How does a nanobody grip a surface where greasy side chains lie right beside charged and polar ones? Covering hydrocarbon is favorable, but burying a polar group without a partner has a cost. Our target, a DUF2794 domain-containing protein, poses this problem across helices, strands and loops.

The target sequence: MSIQDLSGAFNASQPQNAGKPGPVFFERKELELILRLYGQHVASGDWRDYAIDQLADAVAFNIFRRSNEAPLYRIEKRPSLARKQGAFAVFNQAGMILKRGRELGPVLAVLDKRRFDVL

The starting nanobody: DVQLVESGGGVVQPGGSLRLSCVASGYTSDILIMGWYRQAPGKEREKVAHIILGVYFNYADSAKGRFTISRDESKNTVYLQMNSLRPEDTAAYYCRALLLSDNRFYWGQGTLVTVSS

In silico complex, binder last:
Amino acid sequence: MSIQDLSGAFNASQPQNAGKPGPVFFERKELELILRLYGQHVASGDWRDYAIDQLADAVAFNIFRRSNEAPLYRIEKRPSLARKQGAFAVFNQAGMILKRGRELGPVLAVLDKRRFDVL
Amino acid sequence: DVQLVESGGGVVQPGGSLRLSCVASGYTSDILIMGWYRQAPGKEREKVAHIILGVYFNYADSAKGRFTISRDESKNTVYLQMNSLRPEDTAAYYCRALLLSDNRFYWGQGTLVTVSS
Repeated sequence: MSIQDLSGAFNASQPQNAGKPGPVFFERKELELILRLYGQHVASGDWRDYAIDQLADAVAFNIFRRSNEAPLYRIEKRPSLARKQGAFAVFNQAGMILKRGRELGPVLAVLDKRRFDVL
Repeated sequence: DVQLVESGGGVVQPGGSLRLSCVASGYTSDILIMGWYRQAPGKEREKVAHIILGVYFNYADSAKGRFTISRDESKNTVYLQMNSLRPEDTAAYYCRALLLSDNRFYWGQGTLVTVSS
């Protein structure tokens, strides 16, 4: 029962929501962009599973090659950064930022599958 | 909210086939992913197959080539056709859906599949 089953109901049991900003979630257009990218890569191989983590101040879509490893990539929405470096970011498996920005589409482009093209 | 109801489980011999169904009802226009997981006794729940955005199909390695996920175009129903069943496929099979409105997964109650001679 530990898979994504708790991610959605998670809000109240974690750190006290001192600022009371309400839960963060991906909007329809955002989640559709993420899922389109995911679905295209799933057809080509290495993106085997995923999870959505809801935090007090962010939401993240995690992409796994294997369930016993850290995520290959994490796609994060953090609204508190929207007017700074941008609300959206992609992290690699080491937890380093590959791209941050104000618009999700350009940020997701860092995961363009052409990086894995062979010919 | 969304309710998912599985059916089609049962007892079959090795090499046999079963077709599972999952019917989604309620607030179904916001379902972005539907699919199947399974849990054998004493093991963690694992992905079997899912359909992303209605058009991207994905299978676990253990299911590829033997199981086929499909959907009814006019209904919020997904199917899992399971062929060449093996004793290790014995598990409770659960339907799962991702809803847009809260970015959360919802589960059905499960249907039991037993593969034994």

Structures and binding changes here are all computed predictions, not measurements. Numbering runs sequentially along each chain, without an antibody scheme.

At the outset, the binder's CDR1 and CDR2 loops lie along a target helix carrying Leu35, while CDR3 reaches the target's Phe25, Phe26 and a strand bearing Tyr50. This design is our first lead.

## Across CDR2 and CDR3

With I52L/N103K/F105L, affinity will probably fall sharply. In the current lead, binder Ile52 rests on the target's Leu35 and Tyr38, Asn103 hydrogen-bonds to the target's Phe26 backbone, and Phe105 meets its Tyr50. The variant yields no reliable pose, so we cannot single out a cause.

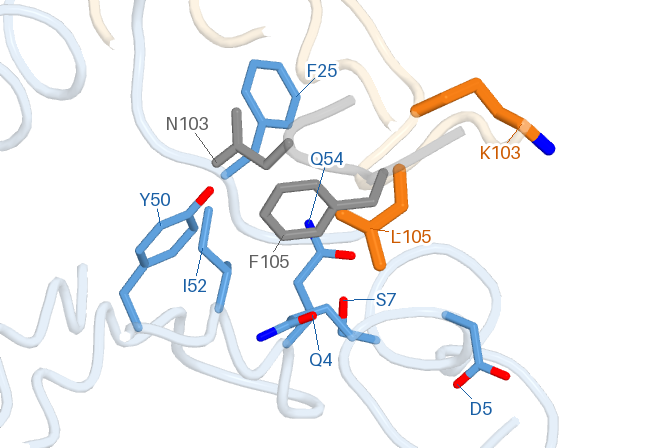
N103K and F105L overlaid on the earlier pose near target Phe25, Tyr50 and Ile52, with old side chains gray, new ones orange and target residues blue. Throughout, dashed lines are the polar contacts of just the one model drawn; a bond that most other predictions lack is treated as absent in the text.

## Neighbors in CDR3

D102W/N103Q is predicted to outperform the current lead, and replaces it. Binder Trp102 keeps the main-chain hydrogen bond to target Gln54 and adds packing on Phe25. Binder Gln103 retains the bond to the target's Phe26 backbone while trading contact with target Ile52 for Leu31. Either substitution could be responsible.

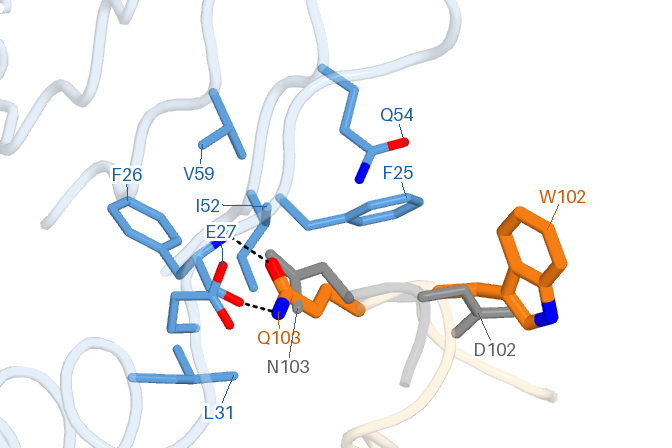
D102W and N103Q near target Phe25, Phe26, Leu31 and Gln54.

## Trimming CDR1

I33V versus the current lead: about equal predicted binding, so Ile33 stays. The shorter valine keeps target Leu35 but loses Tyr50, as does binder Arg96. Binder Leu98 now reaches that same Leu35, perhaps compensating.

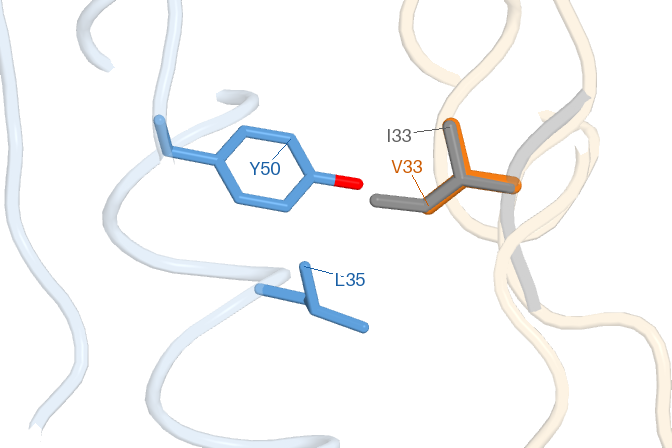
I33V beside target Leu35 and Tyr50, with the old binder overlaid on the new pose.

## Prolines and a tyrosine

Given D30P/I52P/F105Y, expect much weaker binding. Binder Pro30 forfeits the salt bridge to target Arg28, Pro52 loses target Leu35, and the pose shifts, taking binder Leu53 off the helix. Tyr105 gains a hydrogen bond to the target's Ile52 backbone, but the set is dropped. Proline's rigidity may distort the loops.

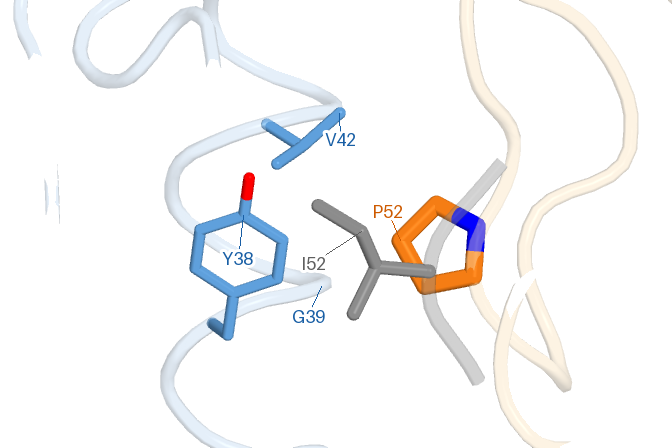
I52P by target Tyr38, Gly39 and Val42, with the old binder overlaid on the new pose.

## A charge at position 100

L100E is predicted to match the current lead, and is not kept. Like leucine, the binder's glutamate lies against target Arg28, and it adds a salt bridge. The cost of stripping water from both charges may cancel that gain.

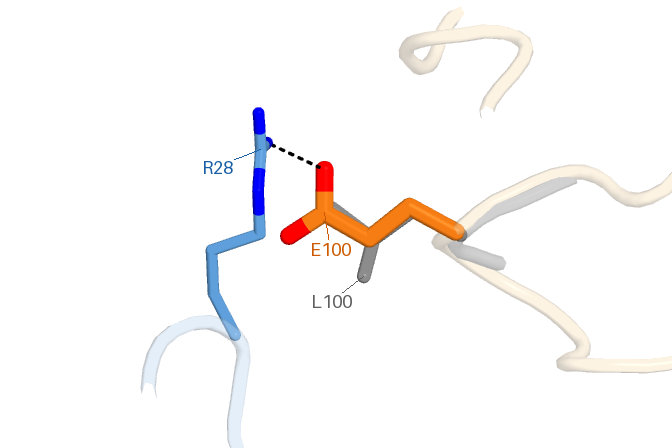
L100E beside target Arg28, with the old binder overlaid on the new pose.

## Positions 56 and 103

Y56D/Q103I against the current lead: far worse in predicted binding. Binder Tyr56 had covered the target's Gly39 and Gln40; aspartate offers a charge in place of that ring. Isoleucine's side chain cannot make Gln103's hydrogen bond to the target backbone. No dependable pose emerges, so both explanations remain guesses.

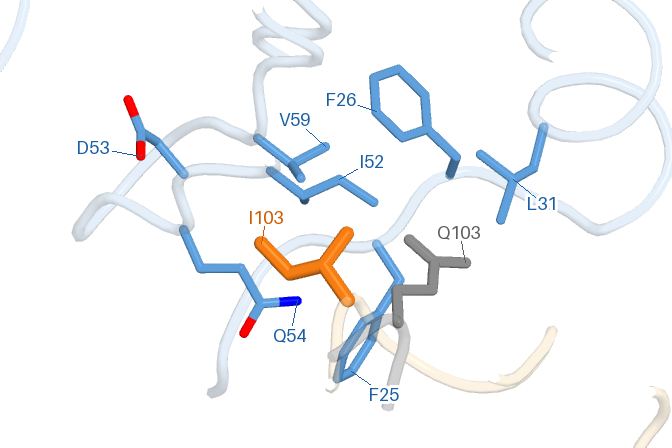
Q103I overlaid on the earlier pose, near target Phe25, Phe26 and Leu31.

## A ring at position 100

With L100F, affinity will probably increase, and this variant becomes the current lead. Leucine touched target Arg28; phenylalanine also reaches Glu27. A broad ring plausibly suits the hydrocarbon stems of these charged residues.

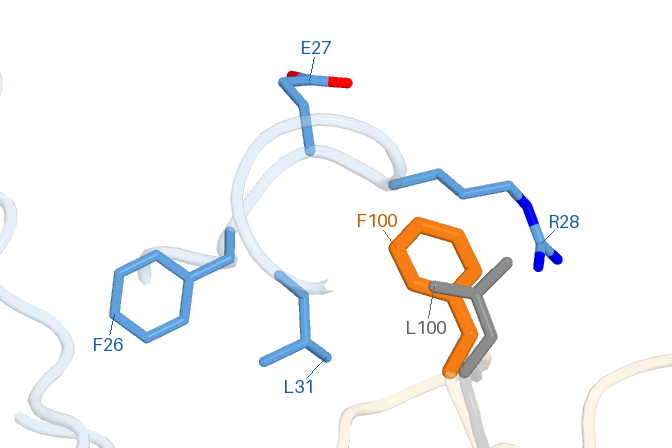
L100F near target Glu27, Arg28 and Leu31, with the old binder overlaid on the new pose.

## Tryptophan at position 103

Q103W is predicted to fall far short of the current lead. The binder's tryptophan keeps the target's Phe25, Phe26 and Leu31 and adds its Ile52, but the hydrogen bond to the Phe26 backbone disappears. The pose shifts, and binder Tyr37 lets go of target Asp49. Extra packing seems a poor exchange for that polar anchor.

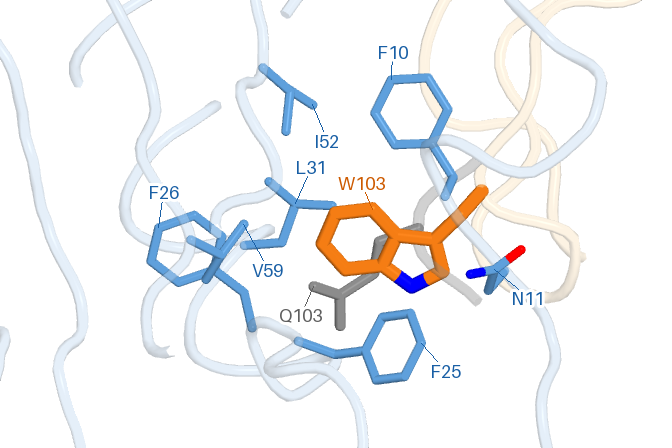
Q103W among target Phe25, Phe26, Leu31 and Ile52.

## Smaller side chains

I52V/W102D/F105T versus the current lead: far better predicted binding, and all three are carried forward. Binder Val52 holds the target's Leu35 and Tyr38 and adds Gly39. Binder Trp102 had come to only graze the target, and Asp102 restores the main-chain bond to its Gln54.

Thr105 still touches target Tyr50, and in the shifted pose binder Arg96 gains packing on that tyrosine and a hydrogen bond to its backbone. Less bulk may let the binder settle differently, though no substitution is isolated.

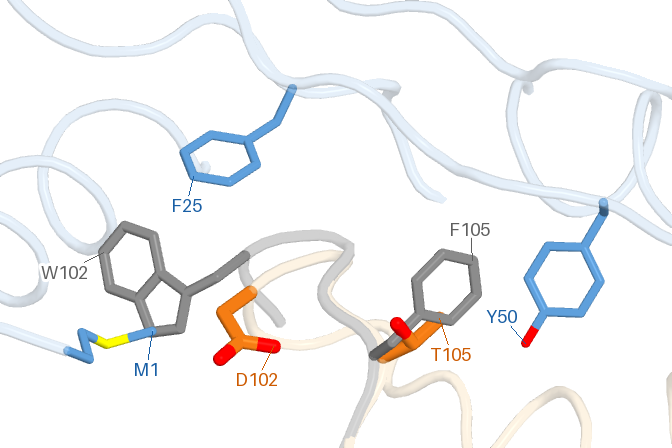
W102D and F105T near target Phe25 and Tyr50, with the old binder overlaid on the new pose.

## Positions 57 and 100

Under F57T/F100L, affinity will probably stay put, and we keep the current lead. Binder position 57 only brushes the target's Val42 and Ala43 either way. Leu100 keeps target Arg28 but gives up Glu27 and Leu31. The ring's earlier advantage may depend on its surroundings, or be offset here by Thr57.

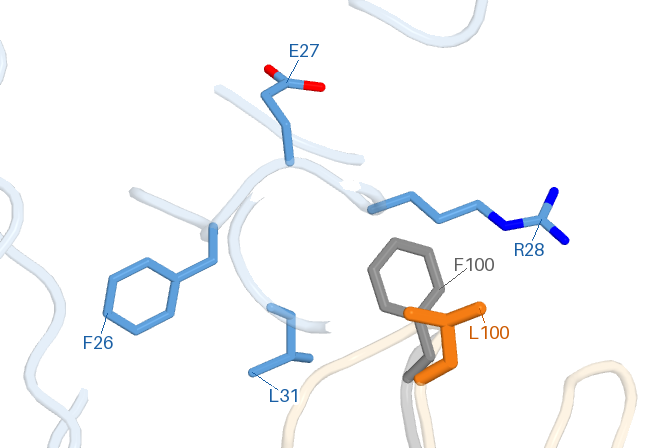
F100L near target Glu27, Arg28 and Leu31.

## Shortening position 98

L98V is predicted to underperform the current lead. Valine still touches the target's Tyr50 and Ile52, but binder Thr105 loses that tyrosine while binder His50 gains it. These contacts hardly explain the decline; leucine may simply fill the space better.

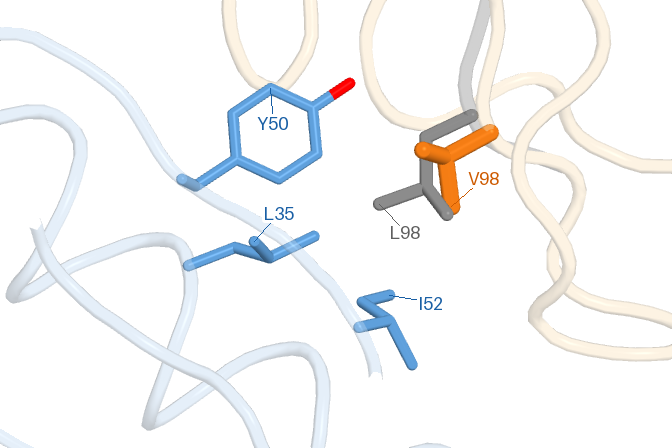
L98V near target Leu35, Tyr50 and Ile52.

## Exchanging positive charges

R96K against the current lead: equivalent predicted binding, so arginine stays. Binder Arg96 forms a salt bridge with target Asp49 and both packs on and hydrogen-bonds to Tyr50. Lysine only skims that tyrosine. Apparently those interactions are dispensable here, for reasons the contacts do not reveal.

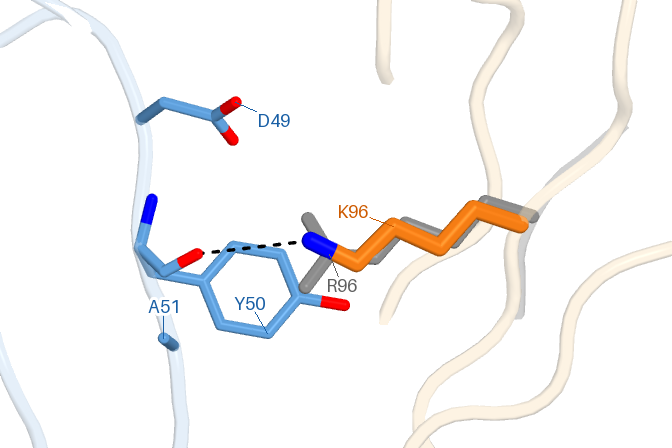
R96K beside target Asp49, Tyr50 and Ala51.

## Histidine in CDR1

With D30H, affinity will probably hold steady, and the current lead stands. Binder Asp30 pairs with target Arg28, whereas histidine finds no lasting partner. This salt bridge, too, seems to contribute little.

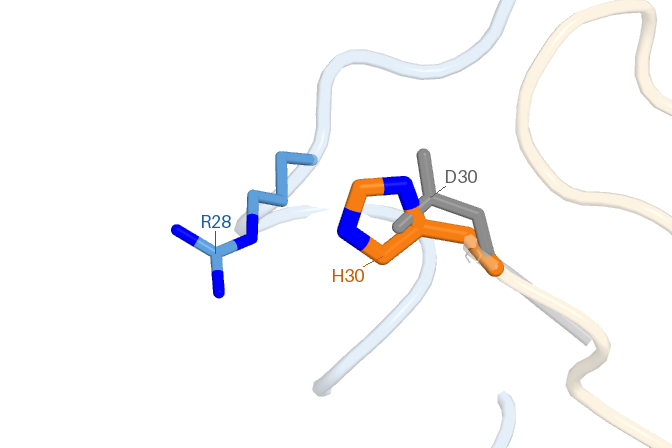
D30H beside target Arg28.

## Glutamate and methionine

F100E/Q103M is predicted to trail the current lead badly. Binder Glu100 gains a salt bridge to target Arg28 but loses Glu27 and Leu31. Met103 adds packing on target Ile52 but loses the bond to the Phe26 backbone, and binder Asp102 loses its bond to target Gln54. Glutamate was tolerated earlier, so suspicion falls on methionine, though that was a different background.

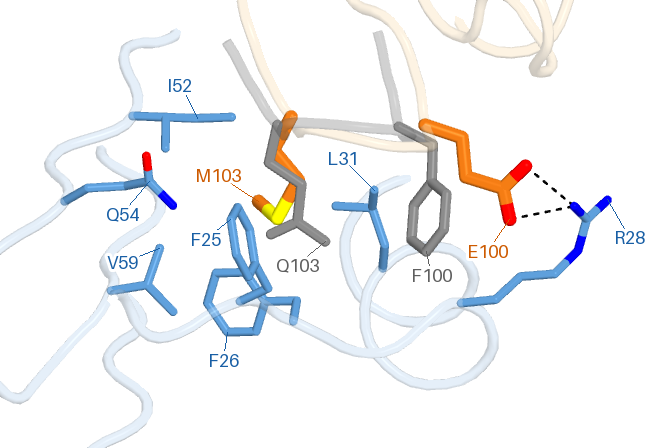
F100E and Q103M near target Phe25, Phe26, Arg28 and Leu31.

## Revisiting positions 52 and 105

V52I/F57T/T105F versus the current lead: far worse predicted binding. Binder Ile52 exchanges target Gly39 for Val42, and Thr57 remains marginal. Phe105 adds target Ala51, but binder Arg96 and Leu98 both lose target Tyr50. Since F57T was tolerated in another combination, restored bulk at 52, 105 or both is the likelier cause.

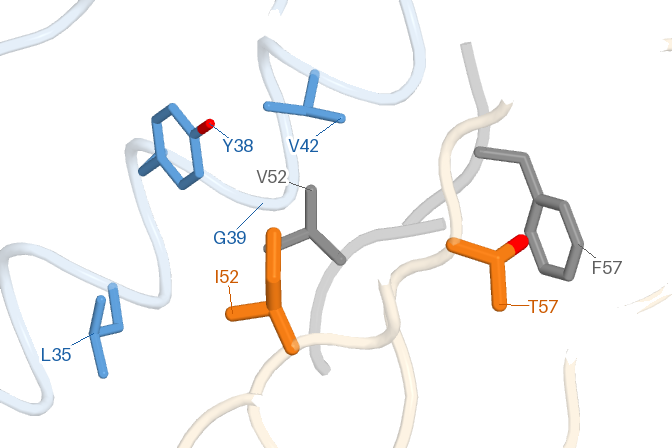
V52I and F57T near target Leu35, Tyr38, Gly39 and Val42.

## Isoleucine and serine

With F57I/Q103S, affinity will probably stay about the same, so neither is kept. Binder position 57 remains peripheral. Ser103 gives up packing on the target's Phe26 and Leu31 yet preserves the hydrogen bond to the Phe26 backbone, while binder Asp102 picks up target Phe25. That bond appears to matter more than side-chain size.

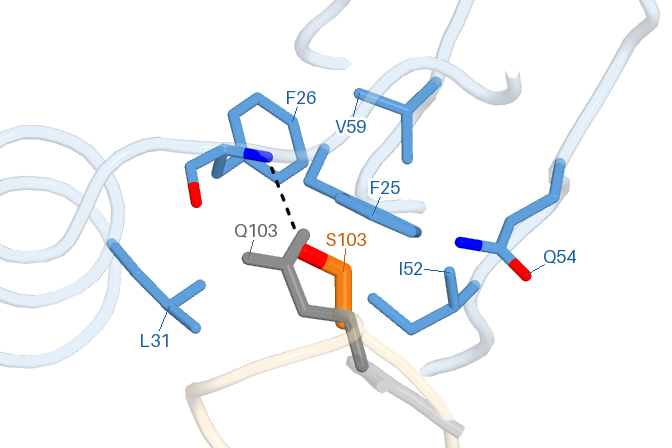
Q103S near target Phe25, Phe26 and Leu31.

## What this target wants

The best design overall carries I52V/L100F/N103Q/F105T, with Asp102 back as it began. It has a confidently modelled interface and is predicted to bind far better than the starting nanobody.

Its sequence: DVQLVESGGGVVQPGGSLRLSCVASGYTSDILIMGWYRQAPGKEREKVAHIVLGVYFNYADSAKGRFTISRDESKNTVYLQMNSLRPEDTAAYYCRALLFSDQRTYWGQGTLVTVSS

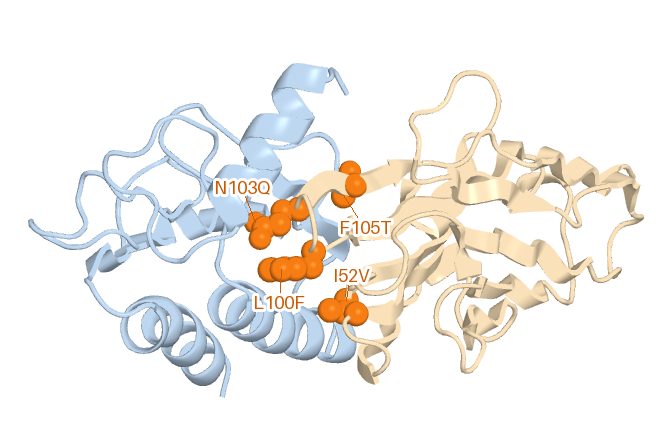
The final complex, with the target pale blue, the binder pale orange and side chains that differ from the start as orange spheres.

The predictions favor a neutral hydrogen-bond donor at binder position 103, such as glutamine or serine, to meet the target's Phe26 backbone. They favor compact Val52 against the target helix together with Thr105 beside target Tyr50, and leucine over valine at 98. Phenylalanine suits position 100 against target Arg28, although leucine can serve.

The binder's Leu32, Leu53 and Tyr56 also cover the helix, while its framework residues Tyr37, Lys47 and Asp61 meet the target's Asp49 and Arg48; none was tested alone. Binder position 57 looks permissive, and the salt bridges from 30 and 96 each seem expendable.

The modelling argues against restoring bulk at 52 and 105 together and, tentatively, against prolines in the contacting loops. Above all, avoid large hydrophobic side chains at 103, since every variant carrying one is predicted to bind far more weakly.